Mutating a nanobody against ribosomal RNA large subunit methyltransferase H

The target was ribosomal RNA large subunit methyltransferase H from the Patescibacteria group, or possibly one domain of it.

Target sequence: MLDVTILAVGKIKEKYFAEAISEYAKRLKPYASLKFVELGSIAFKEFSREKAKNDEGKKITSYLDRNGDKYAIILDERGINFSSQKFSKYLQELNKPIVFVVGGAVGLSKEVLERADYIMTLSSFTLPHELARLVLVEQIYRAVAIASNKTYHY

Starting nanobody, numbered sequentially rather than by an antibody scheme: EVQLVESGGGLVQPGGSLRLSCAASGFKISLHGMSWVRQAPGKGLEWIGRIEPNESIYYNPSLKSLVTISRDNSKNTLYLQMNSLRAEDTATYYCARVRPPRGDDYSSIDAIEYWGQGTTVTVSS

This is the structural model for those sequences.
């Protein structure tokens, strides 16, 4: 059974994203323990963008340090891209608790990227953080469906 | 304990081919970035290429036509196939486990977490 935490900066504001994420989370219940942890985003003006990024980064690394038993996968648009089949294989081979980190509007600090056990991307396109969360949960569901030989993945 | 042991080095004639192996223990190579690096006598380190968990392979452009990286996850072994060898390919060849790339920087030697012992390849007629 997968043990997955999605650590995200910022809240889901749009109801349609929350509902879609909830649907895939429901489908995942037979296959995974899925937890959502939301960290507060830092409001910023342009000249304080780096401070907001660093402060959010400290919240993230503090969480990861307290949860050192978890394999930390950081989502960054310049990370390594997986096909759904390769992602399924990767999750099956990990065999440990996983935390996926999804950054906020200011992006992820260098400190967070250096703390990663791995860095991946969901797309070469830039995605808003709410959509990225939805895509991540859907791809985790797809990965378990592939592993279980279900007809969801064609 | 992480260990990386290269083998398959030796003397080869110019134009010849050679396959190096790197047996890993203490971790699964399928879960980490793995790299080949070489050092010619009296020279600095030269990055050859790396393979990632998604099976993507990135090569040093100056060596891309001469080398092929592969792995066998069931044997936990990384390979370097070298063809059309030249005298300037004489070096000690190392495999390495590397940290995730930051952005597009696949070639950083500073990302190496663990080194192998090295295996020496000599290209001479």
């Amino acid at each position: 059974m997968l043990d997955v935490t999605i650590l995200a900066v910022g809240k889901i504001k749009e109801k349609y994203f929350a509902e879609a994420i909830s649907e895939y989370a429901k489908r995942l219940k037979p296959y995974a323990s899925l937890k959502f942890v939301e960290l507060g985003s830092i409001a910023f003006k342009e000249f304080s963008r780096e401070k907001a990024k660093n402060d959010e980064g400290k919240k993230i690394t503090s969480y990861l340090d307290r949860n050192g038993d978890k394999y930390a996968i950081i989502l960054d648009e310049r990370g390594i891209n997986f096909s759904s089949q390769k992602f399924s294989k990767y999750l099956q081979e990990l065999n440990k608790p996983i935390v996926f980190v999804v950054g906020g509007a200011v992006g992820l600090s260098k400190e967070v990227l250096e703390r990663a056990d791995y860095i991946m991307t969901l797309s070469s396109f830039t995605l808003p953080h709410e959509l990225a969360r939805l895509v991540l949960v859907e791809q985790i569901y797809r990965a378990v469906a592939i592993a279980s030989n279900k007809t969801y993945h064609y | 304990e992480v260990q990386l042991v290269e083998s398959g080095g030796g003397l080869v004639q110019p134009g010849g081919s050679l396959r190096l192996s790197c047996a890993a223990s203490g971790f699964k190579i399928s879960l980490h970035g793995m790299s080949w690096v070489r050092q010619a006598p009296g020279k600095g380190l030269e990055w050859i290429g790396r393979i990632e968990p998604n099976e993507s392979i990135y090569y040093n452009p100056s060596l891309k036509s001469l080398v092929t990286i592969s792995r066998d996850n069931s044997k936990n072994t990384l390979y370097l196939q070298m063809n059309s060898l030249r005298a300037e390919d004489t070096a000690t060849y190392y495999c390495a486990r590397v940290r995730p790339p930051r952005g597009d920087d696949y070639s950083s030697i500073d990302a190496i977490e663990y080194w192998g012992q090295g295996t020496t390849v000599t290209v001479s007629s």

All structures and binding outcomes here were computed predictions, not laboratory measurements.

The first candidate carried the nanobody mutations K28->Y/E52->L/P53->I/P100->Y, and predicted affinity decreased. Neither it nor the starting design could be placed reliably on the target, so no contact explained the loss. The start remained the incumbent, the best design so far.

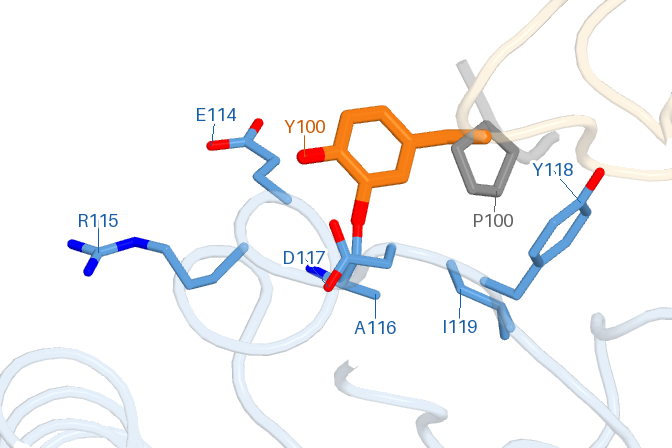
P100->Y is shown near target residues D117, Y118 and I119, with the old side chain gray, the new one orange and the target's residues blue. Throughout, dashed lines are the polar contacts of just the one model drawn; the text goes by what most predictions agree on, which may be fewer bonds.

P53->S/Y58->F/R99->T/G103->Q was predicted to be harmful. These mutations in the binding loops CDR2 and CDR3 left the nanobody's position unresolved, and none could be singled out for blame.

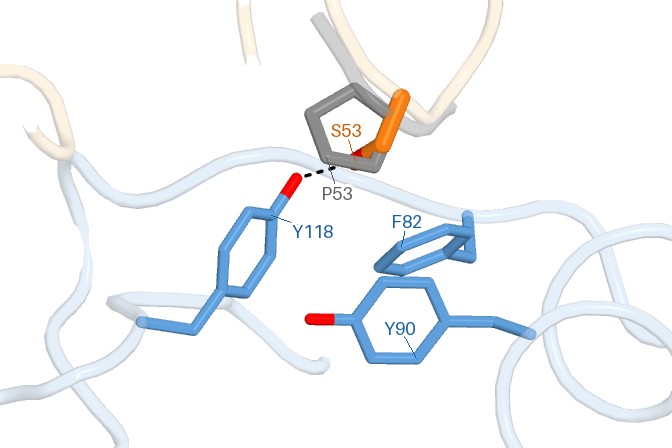
P53->S is shown with target residues F82, Y90 and Y118.

With P53->N alone, predicted affinity fell. A rigid proline gave way to a more flexible, polar residue, but there was still no dependable interface to interpret.

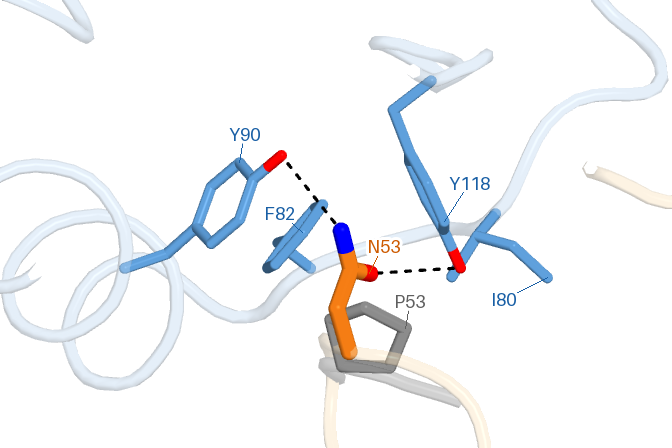
P53->N appears beside target residues I80, F82, Y90 and Y118.

G33->S, in CDR1, was predicted to be helpful. The nanobody now settled into a defined position, where the serine just grazed target Y118. So faint a contact hardly explained the gain, though replacing a flexible glycine may have steadied the loop. This candidate became the incumbent.

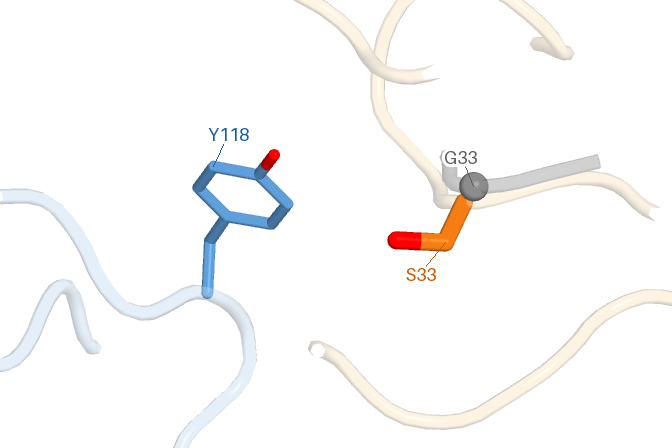
G33->S is shown next to target Y118.

R102->A, in CDR3, lowered predicted affinity. The arginine had rested against target I119, and with alanine the complex became uncertain. The long arginine side chain may have supplied packing that this version of the loop needed.

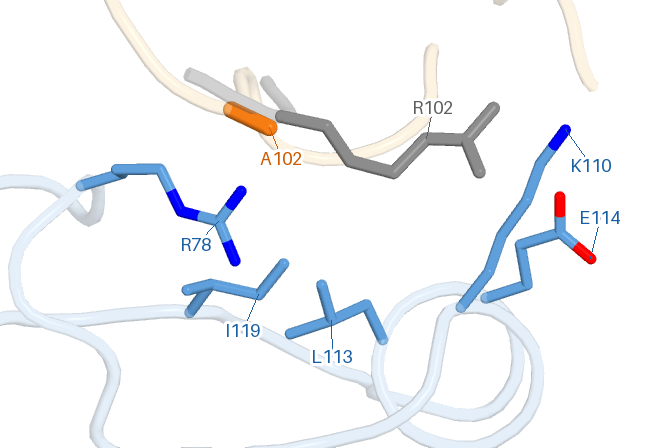
R102->A is drawn with target residues R78, L113 and I119.

S30->M was predicted to be harmless, with no clear gain either. The serine's hydrogen bond to target E93 was replaced by methionine packing against target K89 and E93, apparently an even trade. The incumbent kept its serine.

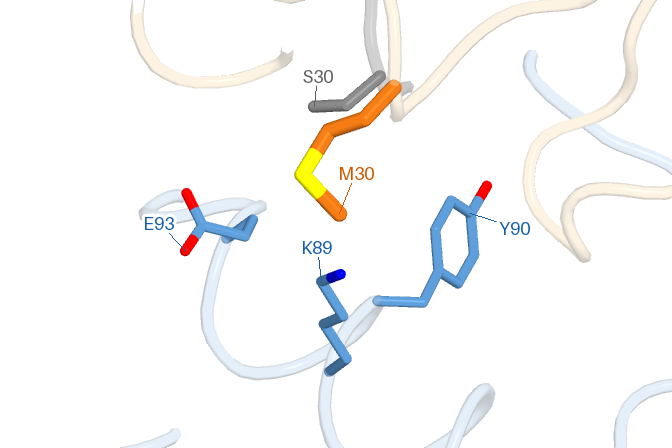
S30->M appears with target residues K89, Y90 and E93.

G103->W caused a large decrease in predicted affinity. The glycine had only brushed target R78, and the tryptophan candidate had no reliable placement. The loop may have lacked room for a large ring, or needed a backbone shape that glycine adopts easily.

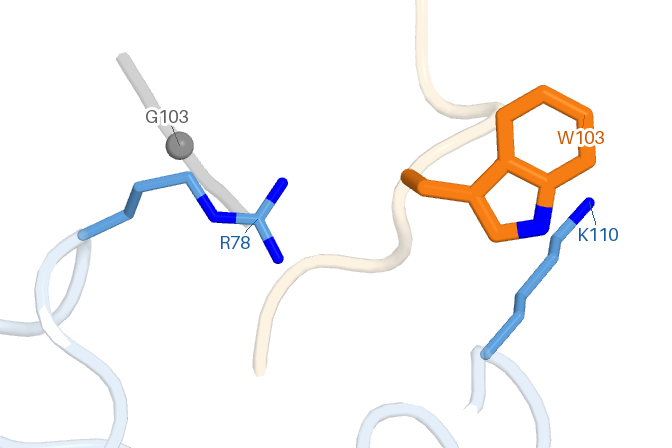
G103->W is overlaid on the earlier design's pose, near target R78 and K110.

P53->F was predicted to be very harmful. In the incumbent, the proline nestled against three aromatic target residues, F82, Y90 and Y118. Phenylalanine might seem a natural partner for them, but the binding arrangement became unclear, suggesting that another ring did not fit.

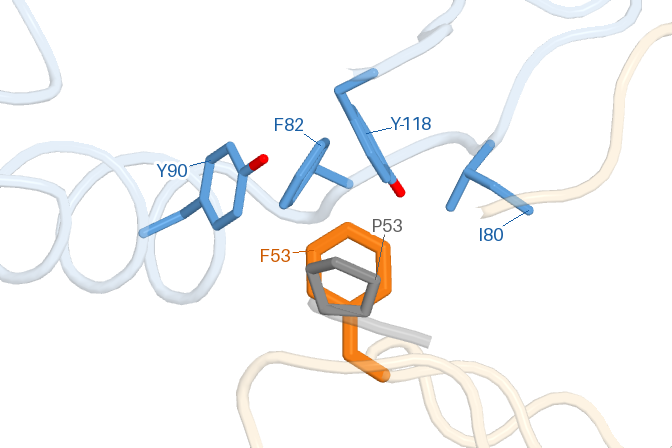
P53->F is shown among target residues I80, F82, Y90 and Y118.

Under L31->Y/S33->I/E52->Y/P53->G, predicted affinity dropped steeply. Nanobody L31 had packed against target Y90, E93 and L94 while its backbone hydrogen bonded to target Y71. Nanobody E52 had lain against target I80 and hydrogen bonded to target Y118. Enlarging three side chains while removing the proline ring may have spoiled the fit in several places, and no convincing complex remained.

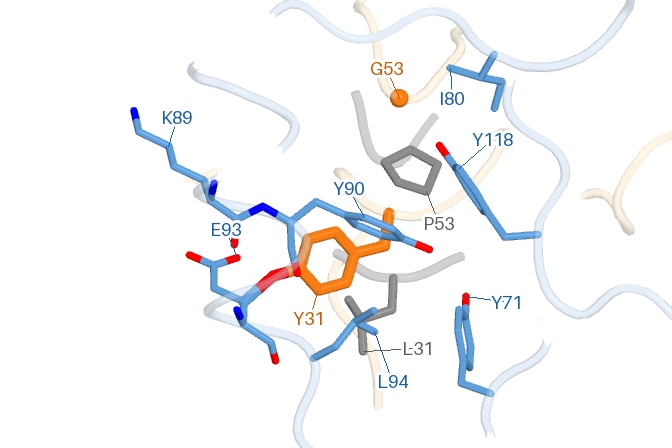
L31->Y and P53->G are drawn with target residues Y71, Y90, L94 and Y118.

P53->V/N54->D/S56->D/R102->Y was predicted to be strongly harmful. Nanobody N54 had packed against target I80 and F82, hydrogen bonded to the backbone of target N81, and used its own backbone to bond with target K86. Nanobody S56 had no lasting contact. With three contacting residues changed together and the placement lost, the cause could not be isolated.

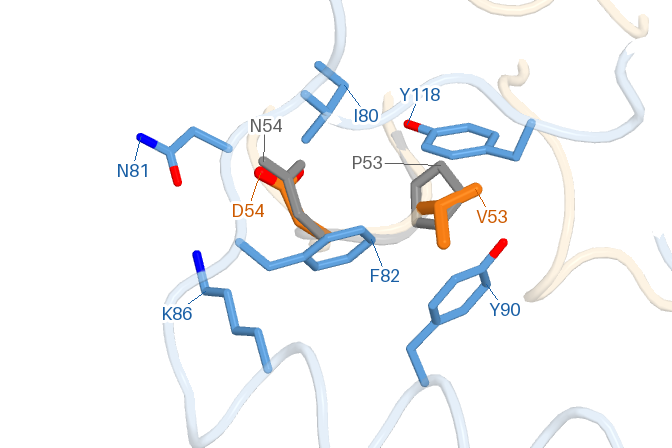
N54->D and P53->V appear with target residues N81, F82, K86 and Y90.

E52->D left predicted affinity essentially unchanged. The shorter acid still met target I80 but lost the hydrogen bond to target Y118, and nanobody L31 lost its backbone bond to target Y71. In possible compensation, nanobody P101 gained packing against target I119, and the backbone of nanobody G103 bonded to target R78. The incumbent stayed.

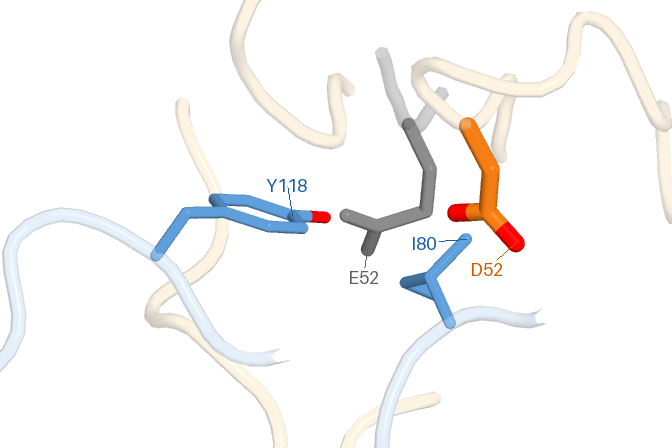
E52->D is shown with target I80 and Y118.

For K28->L/L31->F/P101->G/R102->Y, predicted affinity decreased sharply. Nanobody K28 had hydrogen bonded to the backbone of target E93, which a leucine side chain cannot do, and nanobody P101 had leaned on target I80. The candidate could not be positioned with confidence, and the damage could have come from either CDR1 or CDR3.

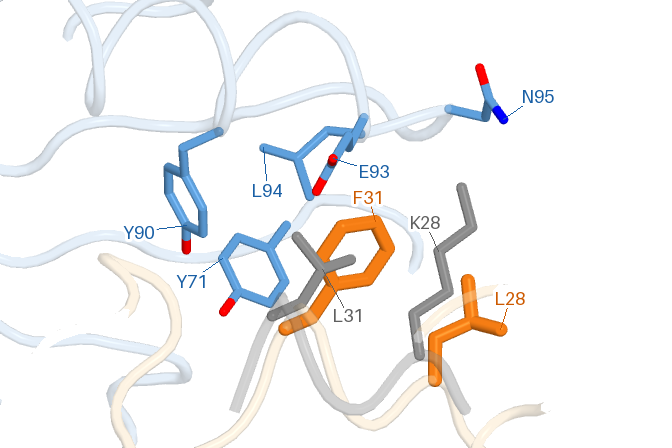
L31->F and K28->L are shown near target residues Y90, E93 and L94.

S30->M/P53->A/P101->L/R102->A increased predicted affinity. Methionine again packed against target K89 and E93, and alanine kept the proline's contacts with target F82, Y90 and Y118. In the nanobody's CDR3, L101 only skimmed target I119 where proline had met target I80, A102 had no steady contact, and P100 gained packing against target D117. The backbone hydrogen bond of nanobody L31 moved from target Y71 to Y90.

All four mutations entered the incumbent, and none could take sole credit. On their own, S30->M had been predicted to be harmless and R102->A harmful, so a mutation that loses alone can still belong to a winning combination.

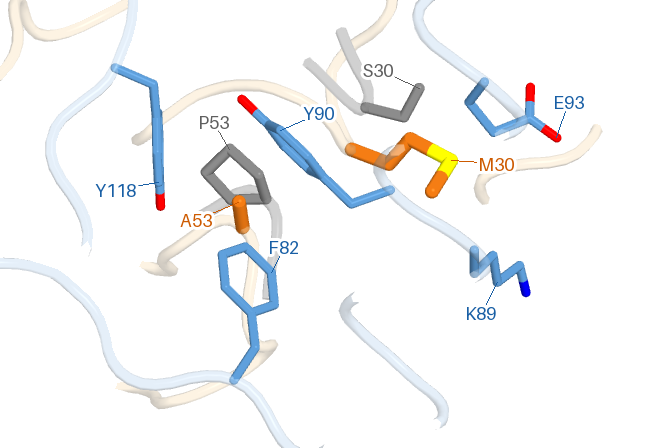
P53->A and S30->M are drawn with target residues F82, K89, Y90, E93 and Y118.

P100->I was predicted to be very harmful. The proline had lain along target D117, Y118 and I119, and isoleucine left the complex poorly defined. Since both residues are nonpolar, the ring's shape or its restraint on the backbone probably mattered more than hydrophobicity.

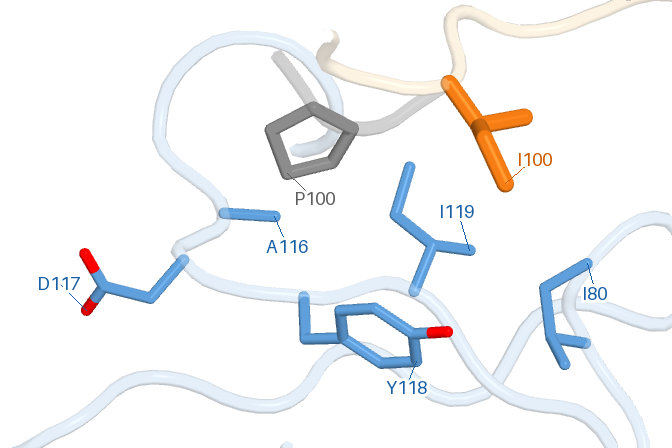
P100->I appears beside target residues D117, Y118 and I119.

With L31->T/H32->F/P100->G/L101->I, predicted affinity fell far below the incumbent's. Nanobody H32 and L101 had made only glancing contacts, with target Y71 and I119 respectively. Losing the leucine against target Y90 and L94, or the proline at nanobody position 100, seemed the likelier cause, but there was no trustworthy complex to check.

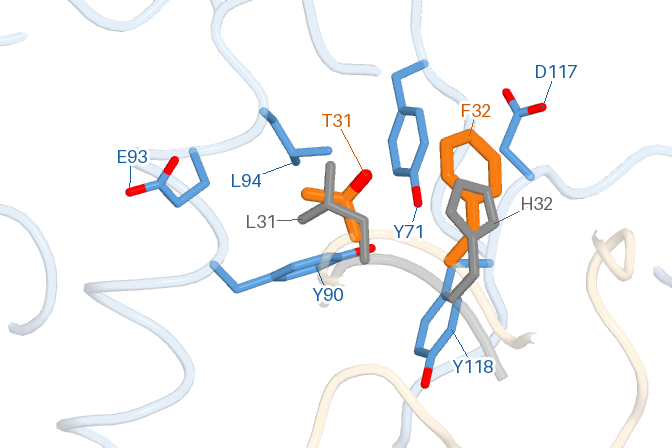
L31->T and H32->F are shown with target residues Y71, Y90, L94 and D117.

H32->K produced a large increase in predicted affinity. Where histidine had scarcely reached target Y71, lysine formed a hydrogen bond to the backbone of target D117. Its long, flexible side chain ends in an amine well suited to a backbone carbonyl. Nanobody P100 also gained packing against target A116, and nanobody A102 against target I119, suggesting that the new bond helped seat CDR3. The lysine was carried forward.

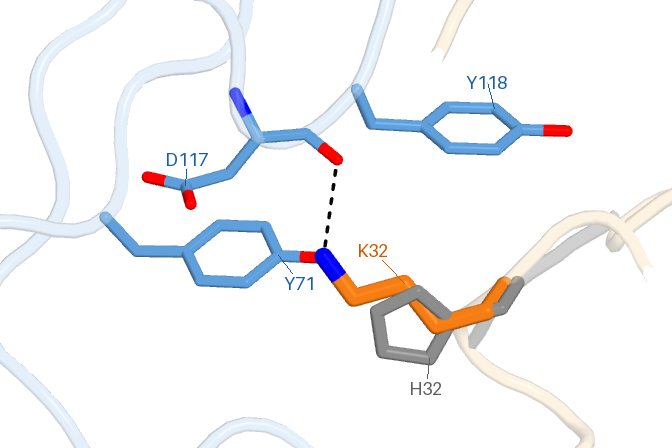
H32->K is drawn with target residues Y71, D117 and Y118.

E52->L was predicted to be harmful. Leucine lost the hydrogen bond to target Y118 and kept only a light touch on target I80. Aspartate had earlier given up the same bond at no clear cost, so the weaker packing or the missing acidic group seemed a better explanation. The glutamate stayed.

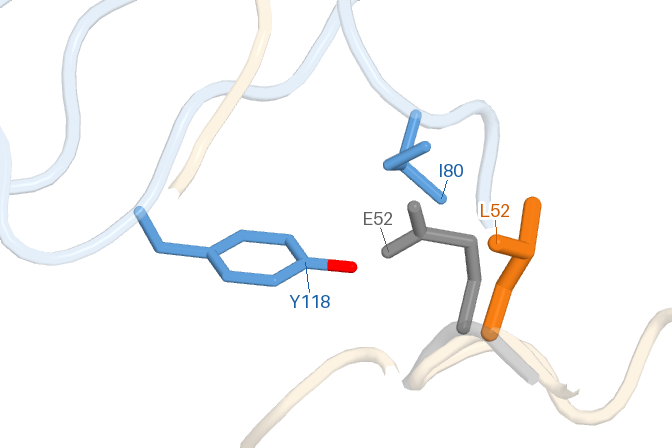
E52->L appears next to target I80 and Y118.

The best design overall was the incumbent established by H32->K, differing from the start by S30->M/H32->K/G33->S/P53->A/P101->L/R102->A. Its predicted affinity was far higher than the starting design's, although confidence in its modelled interface was only moderate.

Final sequence: EVQLVESGGGLVQPGGSLRLSCAASGFKIMLKSMSWVRQAPGKGLEWIGRIEANESIYYNPSLKSLVTISRDNSKNTLYLQMNSLRAEDTATYYCARVRPLAGDDYSSIDAIEYWGQGTTVTVSS

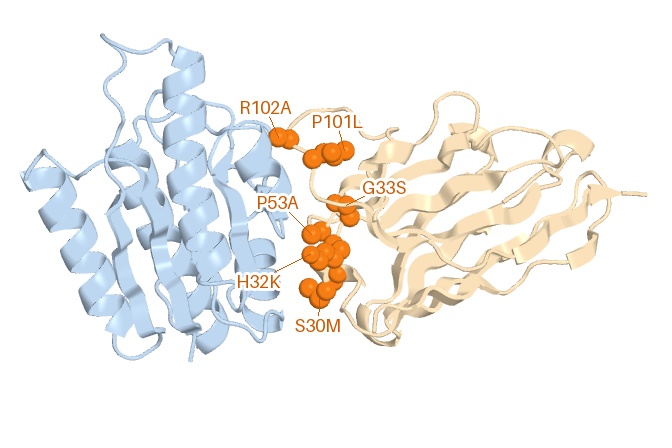
The whole final complex is shown with the target pale blue, the nanobody pale orange and the side chains that differ from the start as orange spheres.

In CDR1, the predictions favored nonpolar side chains flanked by lysines. Nanobody M30 and L31 covered the target's K89, Y90, E93 and L94, and nanobody K28 formed a salt bridge with target E93 and a hydrogen bond to its backbone. The clearest single gains were lysine at position 32, reaching the backbone of target D117, and serine in place of glycine at 33.

In CDR2, they favored an acidic residue at 52 against target I80, and a compact alanine or proline at 53 against target F82, Y90 and Y118. Nanobody N54 hydrogen bonded to target N81 and K86, and nanobody E55 formed a salt bridge with that same lysine, though neither position was tested alone. In CDR3, they favored proline at 100 along target A116 to I119, and glycine at 103, bonded backbone to backbone with target R78. Alanine at 102 ended up against target R78, L113 and I119, but succeeded only alongside other mutations.

The substitutions to avoid, by these predictions, were bulky aromatics at nanobody positions 53 and 103, isoleucine at 100 and leucine at 52. Every combination that replaced nanobody L31 also fared badly. Even beside the target's aromatic patch, the predictions favored close-fitting side chains and well-placed polar groups over added hydrophobic bulk.